Designing a minibinder against a bacterial Rap1a immunity protein domain

The binder covers a mostly helical surface of a bacterial Rap1a immunity protein domain-containing protein, where hydrophobic side chains lie among lysines and arginines and loops border the helices. The binder has 68 residues and meets this surface with an N-terminal loop, two helices and the loop between them.

Target: MKTTYRSLTALPLILMLSGNAYALSGQDYLDKCKEAITTPLEKETAQQAVNRALDAGSCGGFLGGTLGGMNLVGNMLLHKKALKRNFVCLDEGKQINELLKEFLVYLEGKPKNLEAPVQMHIFNHFSRKYHCKPIEKQ

Starting binder: MPVFESEDDVEFLFDLAKETLESVKDEEILKEIVDMFLILAKYLPPKDRPRFLKLISDEVEEFKKKNQ

Modelled complex:
């Protein structure tokens, strides 16, 4: 039964990273989410404010969910000693809105391959910027 | 088109793969980890992809030698 459990352990990360049929592209995410967090229009209506807040929440939720899934799988692999470090180590107190803003800056700097799934860009940006130390590091 | 475009992006992915594959003790987990890195390899620049695939192959061979 080891085979069954191990296959299930790694599968969620593989699905998150390879879901291009159901994945939002980096370009789609940038287009939707940049507008949602941009300074509101002058004299914005209440309905416009609600719609922008819902879009911003959707963008933050997607990012937080992807990072949470990476963290979950990373923790499971660390527990099984298949990793020496987690994929992402966020600074304490980092708020999702701060992470969203910095990620959109990253996407604006990647004009060549914004058609790739946004999850790949999330992985590249956050694993690099929030690089973890190995659990046995000196 | 790569996601891992810069030399720093590429080097990070190579280091992560080597470190991870070296740490795996169980063959079934190794299989899943290899599958993960094969997916990530599609987003490397084409010029770096053969060397990355060789890294994976070499680490799998080292695992087999240690666990046979």
């Amino acid at each position: 039964m080891k085979t069954t459990y191990r296959s299930l352990t790694a599968l969620p990360l593989i699905l998150m990273l390879s879901g291009n049929a159901y994945a939002l592209s980096g370009q789609d995410y940038l287009d939707k989410c940049k507008e949602a967090i941009t300074t509101p229009l002058e004299k914005e209506t209440a309905q416009q404010a609600v719609n922008r807040a819902l879009d911003a929440g959707s963008c933050g939720g997607f990012l937080g969910g992807t990072l949470g899934g990476m963290n979950l799988v990373g923790n499971m692999l660390l527990h099984k000693k298949a990793l020496k470090r987690n994929f992402v180590c966020l600074d304490e107190g980092k708020q999702i809105n701060e992470l969203l803003k910095e990620f959109l800056v990253y996407l604006e700097g990647k004009p060549k391959n914004l058609e790739a799934p946004v999850q790949m860009h999330i992985f590249n940006h956050f694993s690099r910027k929030y690089h973890c130390k190995p659990i046995e590091k000196q | 088109m790569p996601v891992f475009e810069s030399e720093d992006d590429v080097e990070f992915l190579f280091d992560l793969a080597k470190e991870t594959l070296e740490s795996v003790k169980d063959e079934e987990i190794l299989k899943e980890i290899v599958d993960m890195f094969l997916i990530l390899a599609k987003y490397l620049p084409p010029k770096d992809r053969p060397r990355f695939l060789k890294l994976i192959s070499d680490e799998v061979e080292e695992f087999k030698k240690k666990n046979q």

All structures and effects on binding described here come from computation, and none from experiment. Each step edits the binder and is compared with the working design, the best one up to that point.

Step 1. Together, p.Glu5Asp and p.Val24Gln are predicted to be beneficial. In the N-terminal loop, the shorter Asp5 keeps the salt bridge to target Lys110 and adds a hydrogen bond to target Asn113. Between the helices, Gln24 rests against target Ala82 as valine did, but its amide also hydrogen-bonds to that residue's backbone. Either new bond could help, as could the binder's new links from Asp8 to target Arg128 and from Asp9 to target Asn124. Both edits enter the working design.

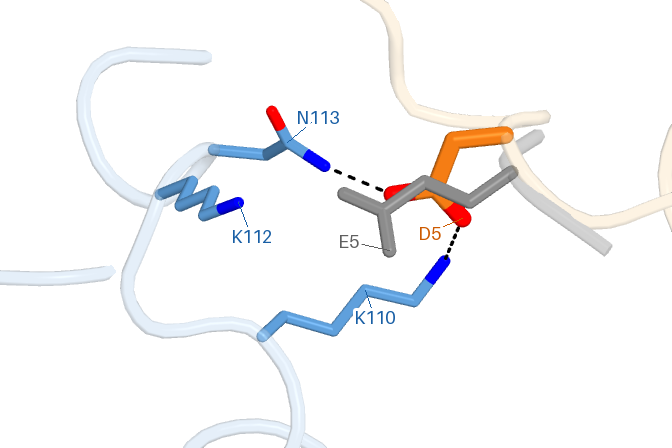
The p.Glu5Asp edit beside target Lys110, Lys112 and Asn113, with the old side chain gray, the new one orange and target residues blue. These views use one predicted model apiece and draw its polar contacts as dashes; the discussion ignores those that don't recur across predictions.

Step 2. The pair p.Phe4Leu and p.Glu28Met is predicted to be strongly deleterious, leaving no reliable bound model. Phe4, in the N-terminal loop, lay against target Phe123 and Asn124, while Glu28 in helix 2 only grazed target Thr3. Loss of the broad aromatic ring is the likelier cause, though the edits are not tested separately. Neither is kept.

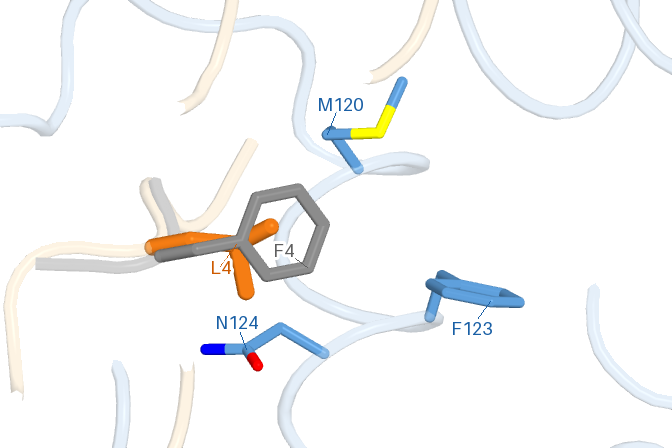
The p.Phe4Leu edit, overlaid on the earlier design's pose, near target Met120, Phe123 and Asn124.

Step 3. Combining p.Phe12Ile, p.Glu22Met and p.Ile29Leu is predicted to be highly deleterious, and the binder cannot be placed with confidence. In helix 1, Phe12 covered target Ser127 and Arg128, and Glu22 paired with target Lys84. Ile29 in helix 2 leaned on target Lys80. The edits remove a ring, a charge and a beta-branched shape at once, so any could be responsible. All are discarded.

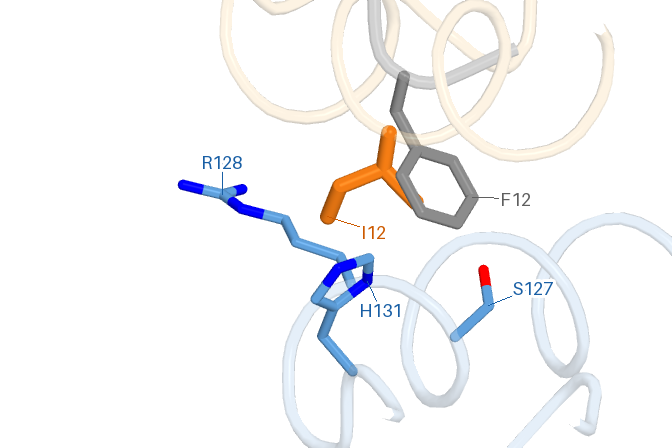
The p.Phe12Ile edit with target Ser127, Arg128 and His131.

Step 4. With p.Pro2Leu, p.Asp8Asn and p.Glu32Gln, the predicted effect is severely deleterious. No dependable pose remains. The backbone of Pro2 had hydrogen-bonded to target Asn113, Asp8 in helix 1 formed a salt bridge with target Arg128, and Glu32 in helix 2 brushed target Arg6, Ser7 and Ala10. Neutralizing acids near arginines may weaken the attraction, but the proline edit could also contribute. The working design stands.

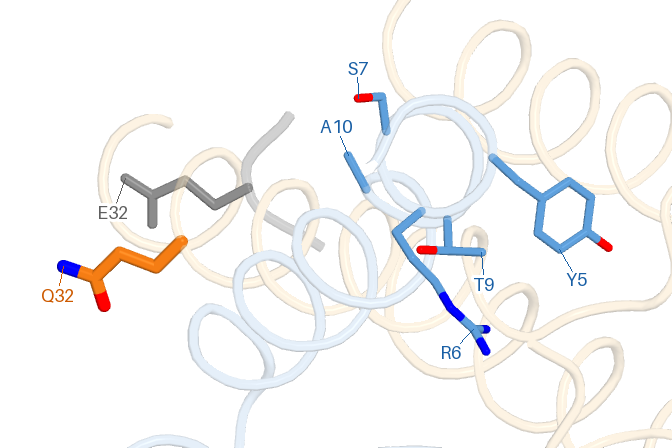
The p.Glu32Gln edit near target Arg6, Ser7 and Ala10.

Step 5. The helix 2 edits p.Glu32Tyr and p.Ile33Tyr are predicted to be strongly deleterious. Glu32 made only glancing contact, whereas Ile33 sat against target Leu77. Adjacent tyrosines may be too bulky for this face of the helix, although without a trustworthy model of the complex that remains a guess. Both are dropped.

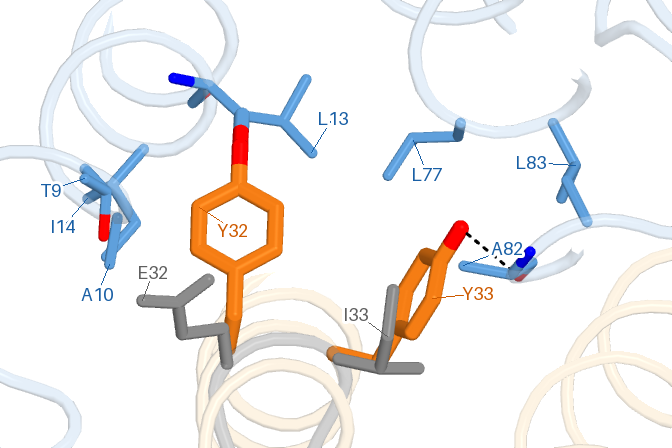
The p.Glu32Tyr and p.Ile33Tyr edits with target Ala10, Leu13, Ile14 and Leu77.

Step 6. Introducing p.Met1Glu and p.Glu28Phe is predicted to be neutral. The first residue moves from target Ala116 to Lys112 and Asn113, making a backbone hydrogen bond to the latter. Phe28 settles against target Arg6, where glutamate had only skimmed Thr3. Meanwhile binder Asp8 loses its salt bridge to target Arg128. The gains and losses may cancel, or these edge contacts may count for little. The edits are not adopted.

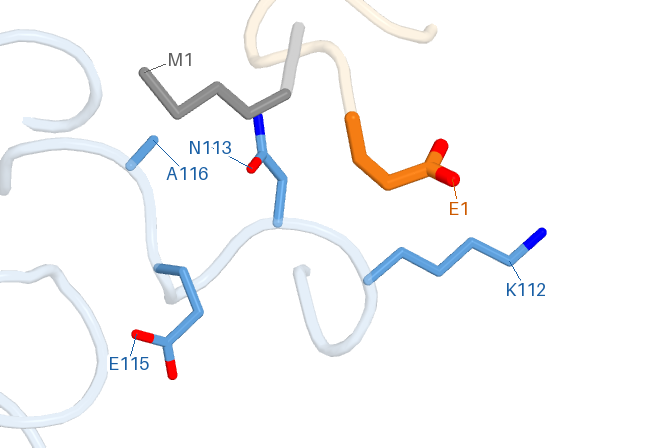
The p.Met1Glu edit alongside target Lys112, Asn113 and Ala116.

Step 7. A large deleterious effect is predicted for p.Met1Tyr with p.Leu40Gly, and the binder's position becomes uncertain. Met1 touched target Ala116, and Leu40 in helix 2 lay against target Met120. Glycine removes that side chain and tends to destabilize helices, making it the more plausible culprit, though the tyrosine is not cleared. Neither edit is retained.

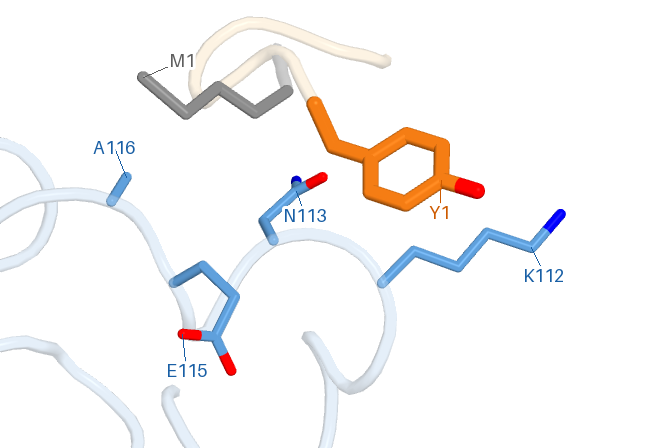
The p.Met1Tyr edit near target Lys112, Asn113 and Ala116.

Step 8. On its own, p.Asp9Glu is predicted to be strongly beneficial. Asp9 in helix 1 already formed salt bridges with target Lys110 and Arg128 and a hydrogen bond with Asn124. Glu9 preserves them and also nestles against target Asn124 and Arg128. The extra methylene seems to give a closer fit with the same charge. The gain comes even though neighboring Asp8 loses its salt bridge to target Arg128. Glu9 joins the working design.

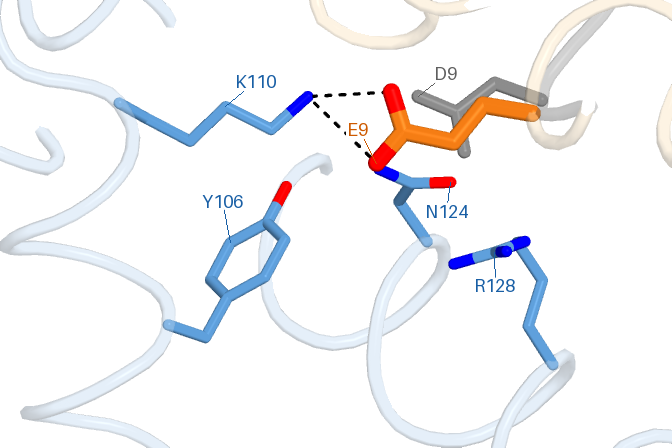
The p.Asp9Glu edit among target Tyr106, Lys110, Asn124 and Arg128.

Step 9. Pairing p.Glu22Asp with p.Glu32Gly is predicted to be deleterious. Glu22 just reached target Lys84 and Glu32 rested on target Ala10, but neither replacement holds a steady contact. Binder Leu40 gains contact with target Phe123, which evidently does not compensate. Shorter reach, or a glycine loosening helix 2, could explain the decline. The pair is set aside.

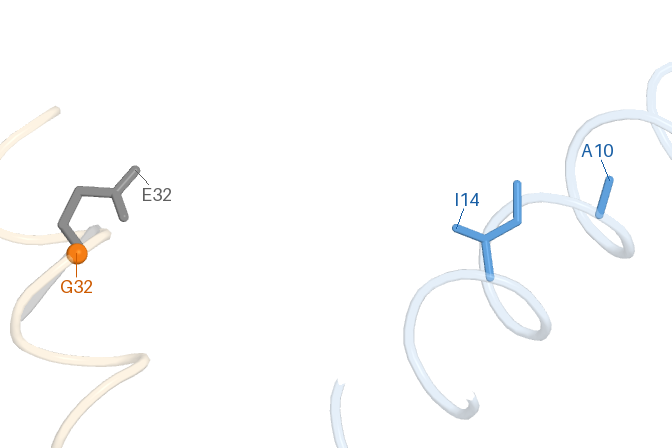
The p.Glu32Gly edit opposite target Ala10 and Ile14.

Step 10. The single edit p.Glu19Trp is predicted to be severely deleterious, with no credible bound arrangement. Glu19 in helix 1 lay along target Lys84 and formed a salt bridge with Arg85. Tryptophan brings bulk and no negative charge to this basic loop, so it probably cannot replace that pairing. Glu19 stays.

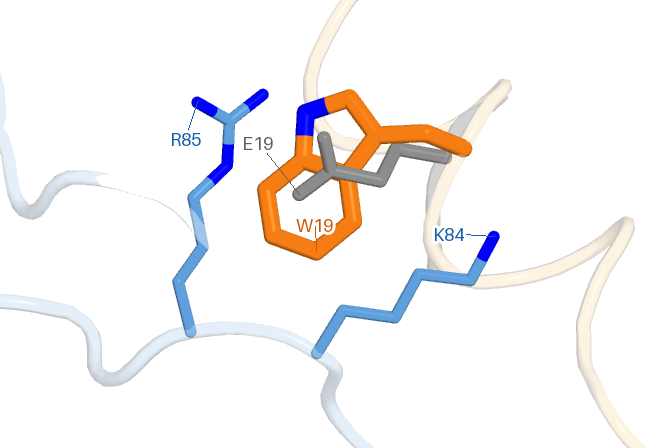
The p.Glu19Trp edit next to target Lys84 and Arg85.

Step 11. For p.Glu9Gln, the prediction is strongly deleterious. Gln9 gives up glutamate's contacts with target Lys110, Asn124 and Arg128, and hydrogen-bonds to Ser127 instead. The pose shifts, and binder Val3 and Asp5 also lose their hold on target Lys110, although Asp8 regains Arg128. Glutamine is about the size of glutamate, so the result points to the charge as what secures this region. The edit is rejected.

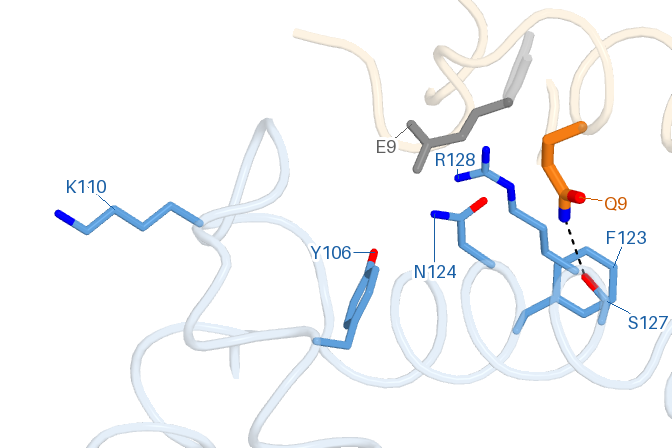
The p.Glu9Gln edit with target Lys110, Asn124, Ser127 and Arg128.

Step 12. Made together, p.Glu9Asp and p.Leu21Phe are predicted to be highly deleterious. Asp9 still pairs with target Lys110 and Arg128, but loses the close packing and the hydrogen bond to Asn124. Position 21 in helix 1 has no lasting target contact with either side chain. An indirect effect of Phe21 is possible, but reversing step 8 is the simpler explanation, suggesting that length matters as well as charge. The working design is unchanged.

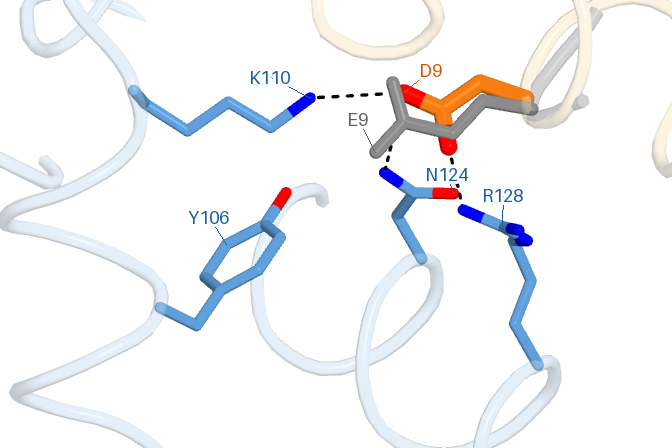
The p.Glu9Asp edit amid target Tyr106, Lys110, Asn124 and Arg128.

Step 13. The set p.Pro2Gly, p.Ser23Ile and p.Leu40Gln is predicted to be beneficial. At the end of helix 1, Ser23 touched only target Lys84, whereas the larger, hydrophobic Ile23 spreads across Ala82, Leu83 and Lys84. Gly2 trades a faint contact with target Asn113 for faint ones with Ala116 and His121, and Gln40 lies against target Met120 as leucine did. Binder Phe4 also gains target Met120, while Asp5 loses its hydrogen bond to Asn113. Ile23 offers the clearest rationale, but its share is not isolated. All three edits are carried forward.

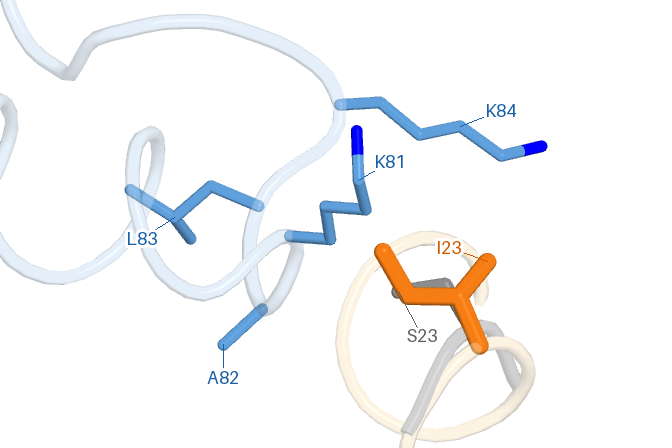
The p.Ser23Ile edit beside target Lys81, Ala82, Leu83 and Lys84.

Step 14. Applying p.Glu9Gln with p.Phe12Tyr is predicted to be strongly deleterious, and no convincing pose emerges. Glu9 again loses the charge that engaged target Lys110 and Arg128, while a hydroxyl is added to the ring that covered target Ser127, Arg128 and His131. Since Gln9 alone was very costly in step 11, this says little about tyrosine. Neither is kept.

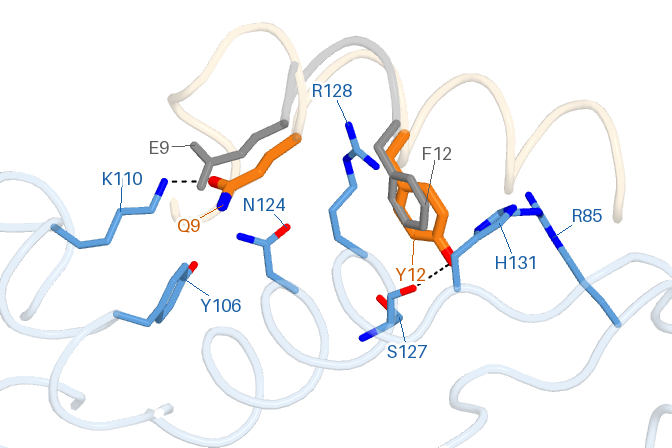
The p.Phe12Tyr and p.Glu9Gln edits near target Lys110, Asn124, Ser127, Arg128 and His131.

Step 15. The charge reversal p.Glu19Arg is predicted to be severely deleterious, leaving the binding mode unresolved. Where glutamate met target Lys84 and Arg85, arginine would likely be repelled. Read with step 10, this suggests that the lost acid is the shared problem. The working design keeps Glu19.

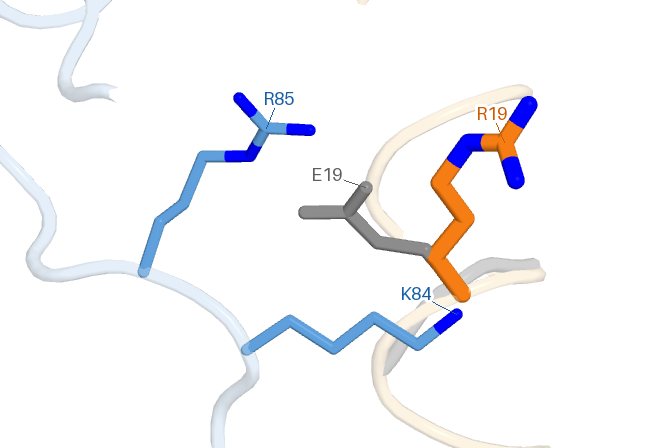
The p.Glu19Arg edit, overlaid on the earlier design's pose, by target Lys84 and Arg85.

Step 16. A neutral effect is predicted for p.Asp8Glu. Asp8 hardly reached target Arg128, and the longer Glu8 forms a salt bridge with it. That arginine is already paired with binder Glu9, which may be why another partner adds nothing apparent. Asp8 remains.

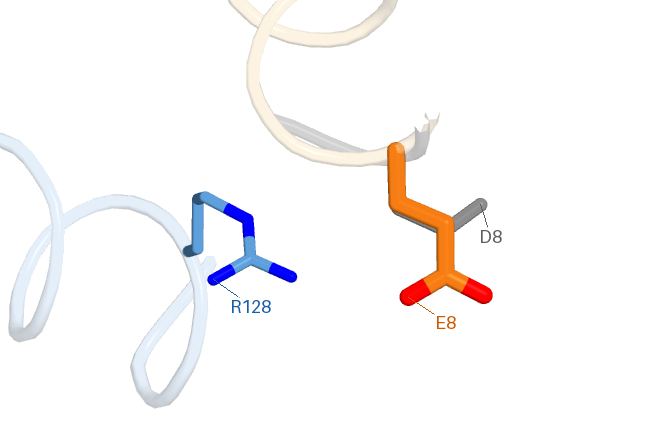
The p.Asp8Glu edit with target Arg128.

Step 17. In combination, p.Glu9Leu, p.Glu32Asp and p.Met36Leu are predicted to be highly deleterious, with no well-defined complex. Leucine cannot reproduce Glu9's salt bridges to target Lys110 and Arg128 or its hydrogen bond to Asn124. In helix 2, Glu32 had touched target Ala10, and Met36 grazed target Leu13 and Leu17. Losing the acid at position 9 could be enough, so the other edits cannot be judged. None is adopted.

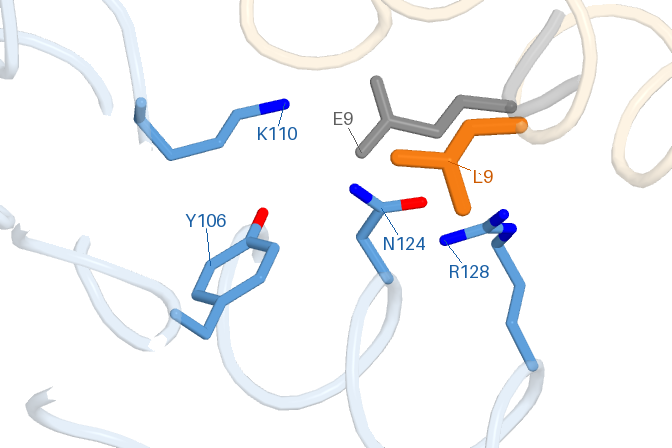
The p.Glu9Leu edit, overlaid on the earlier design's pose, near target Lys110, Asn124 and Arg128.

The best design overall comes from step 13 and carries p.Pro2Gly, p.Glu5Asp, p.Asp9Glu, p.Ser23Ile, p.Val24Gln and p.Leu40Gln. Its interface is modelled with confidence, and its predicted binding is far better than that of the starting binder.

Final binder: MGVFDSEDEVEFLFDLAKETLEIQKDEEILKEIVDMFLIQAKYLPPKDRPRFLKLISDEVEEFKKKNQ

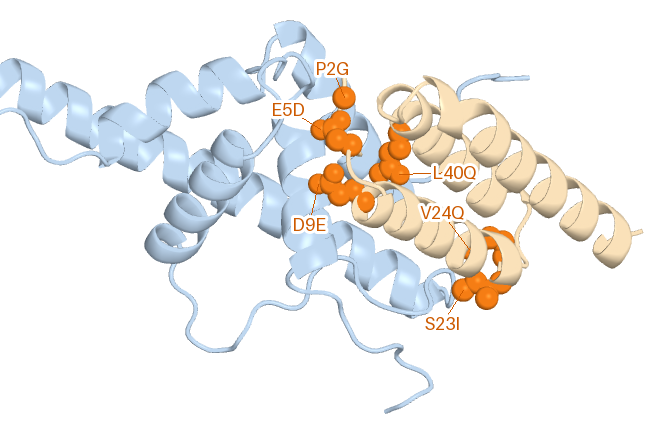
The whole final complex, with the target pale blue, the binder pale orange and side chains that differ from the start as orange spheres.

For this target, the predictions most clearly favor acids at binder positions 9 and 19. Position 9 does best with glutamate, which has the charge for target Lys110 and Arg128 and the length to fit against Asn124. Glu19 complements target Lys84 and Arg85.

With less certainty, because the edits came in groups, they favor phenylalanines at position 4, against target Met120 and Asn124, and at position 12, over target Ser127, Arg128 and His131. The same caution applies to Asp5 beside target Lys110, and to hydrophobic Ile23 and hydrogen-bonding Gln24 on the target loop around Ala82. Binder Val3 and Tyr43 also cover target Met120 in the model, but are never varied.

The predictions argue against neutralizing or shortening Glu9 and against tryptophan or arginine at position 19. More tentatively, they disfavor glycines or paired tyrosines on the contact face of helix 2. Added contacts at positions 1, 8 and 28 bring no predicted gain.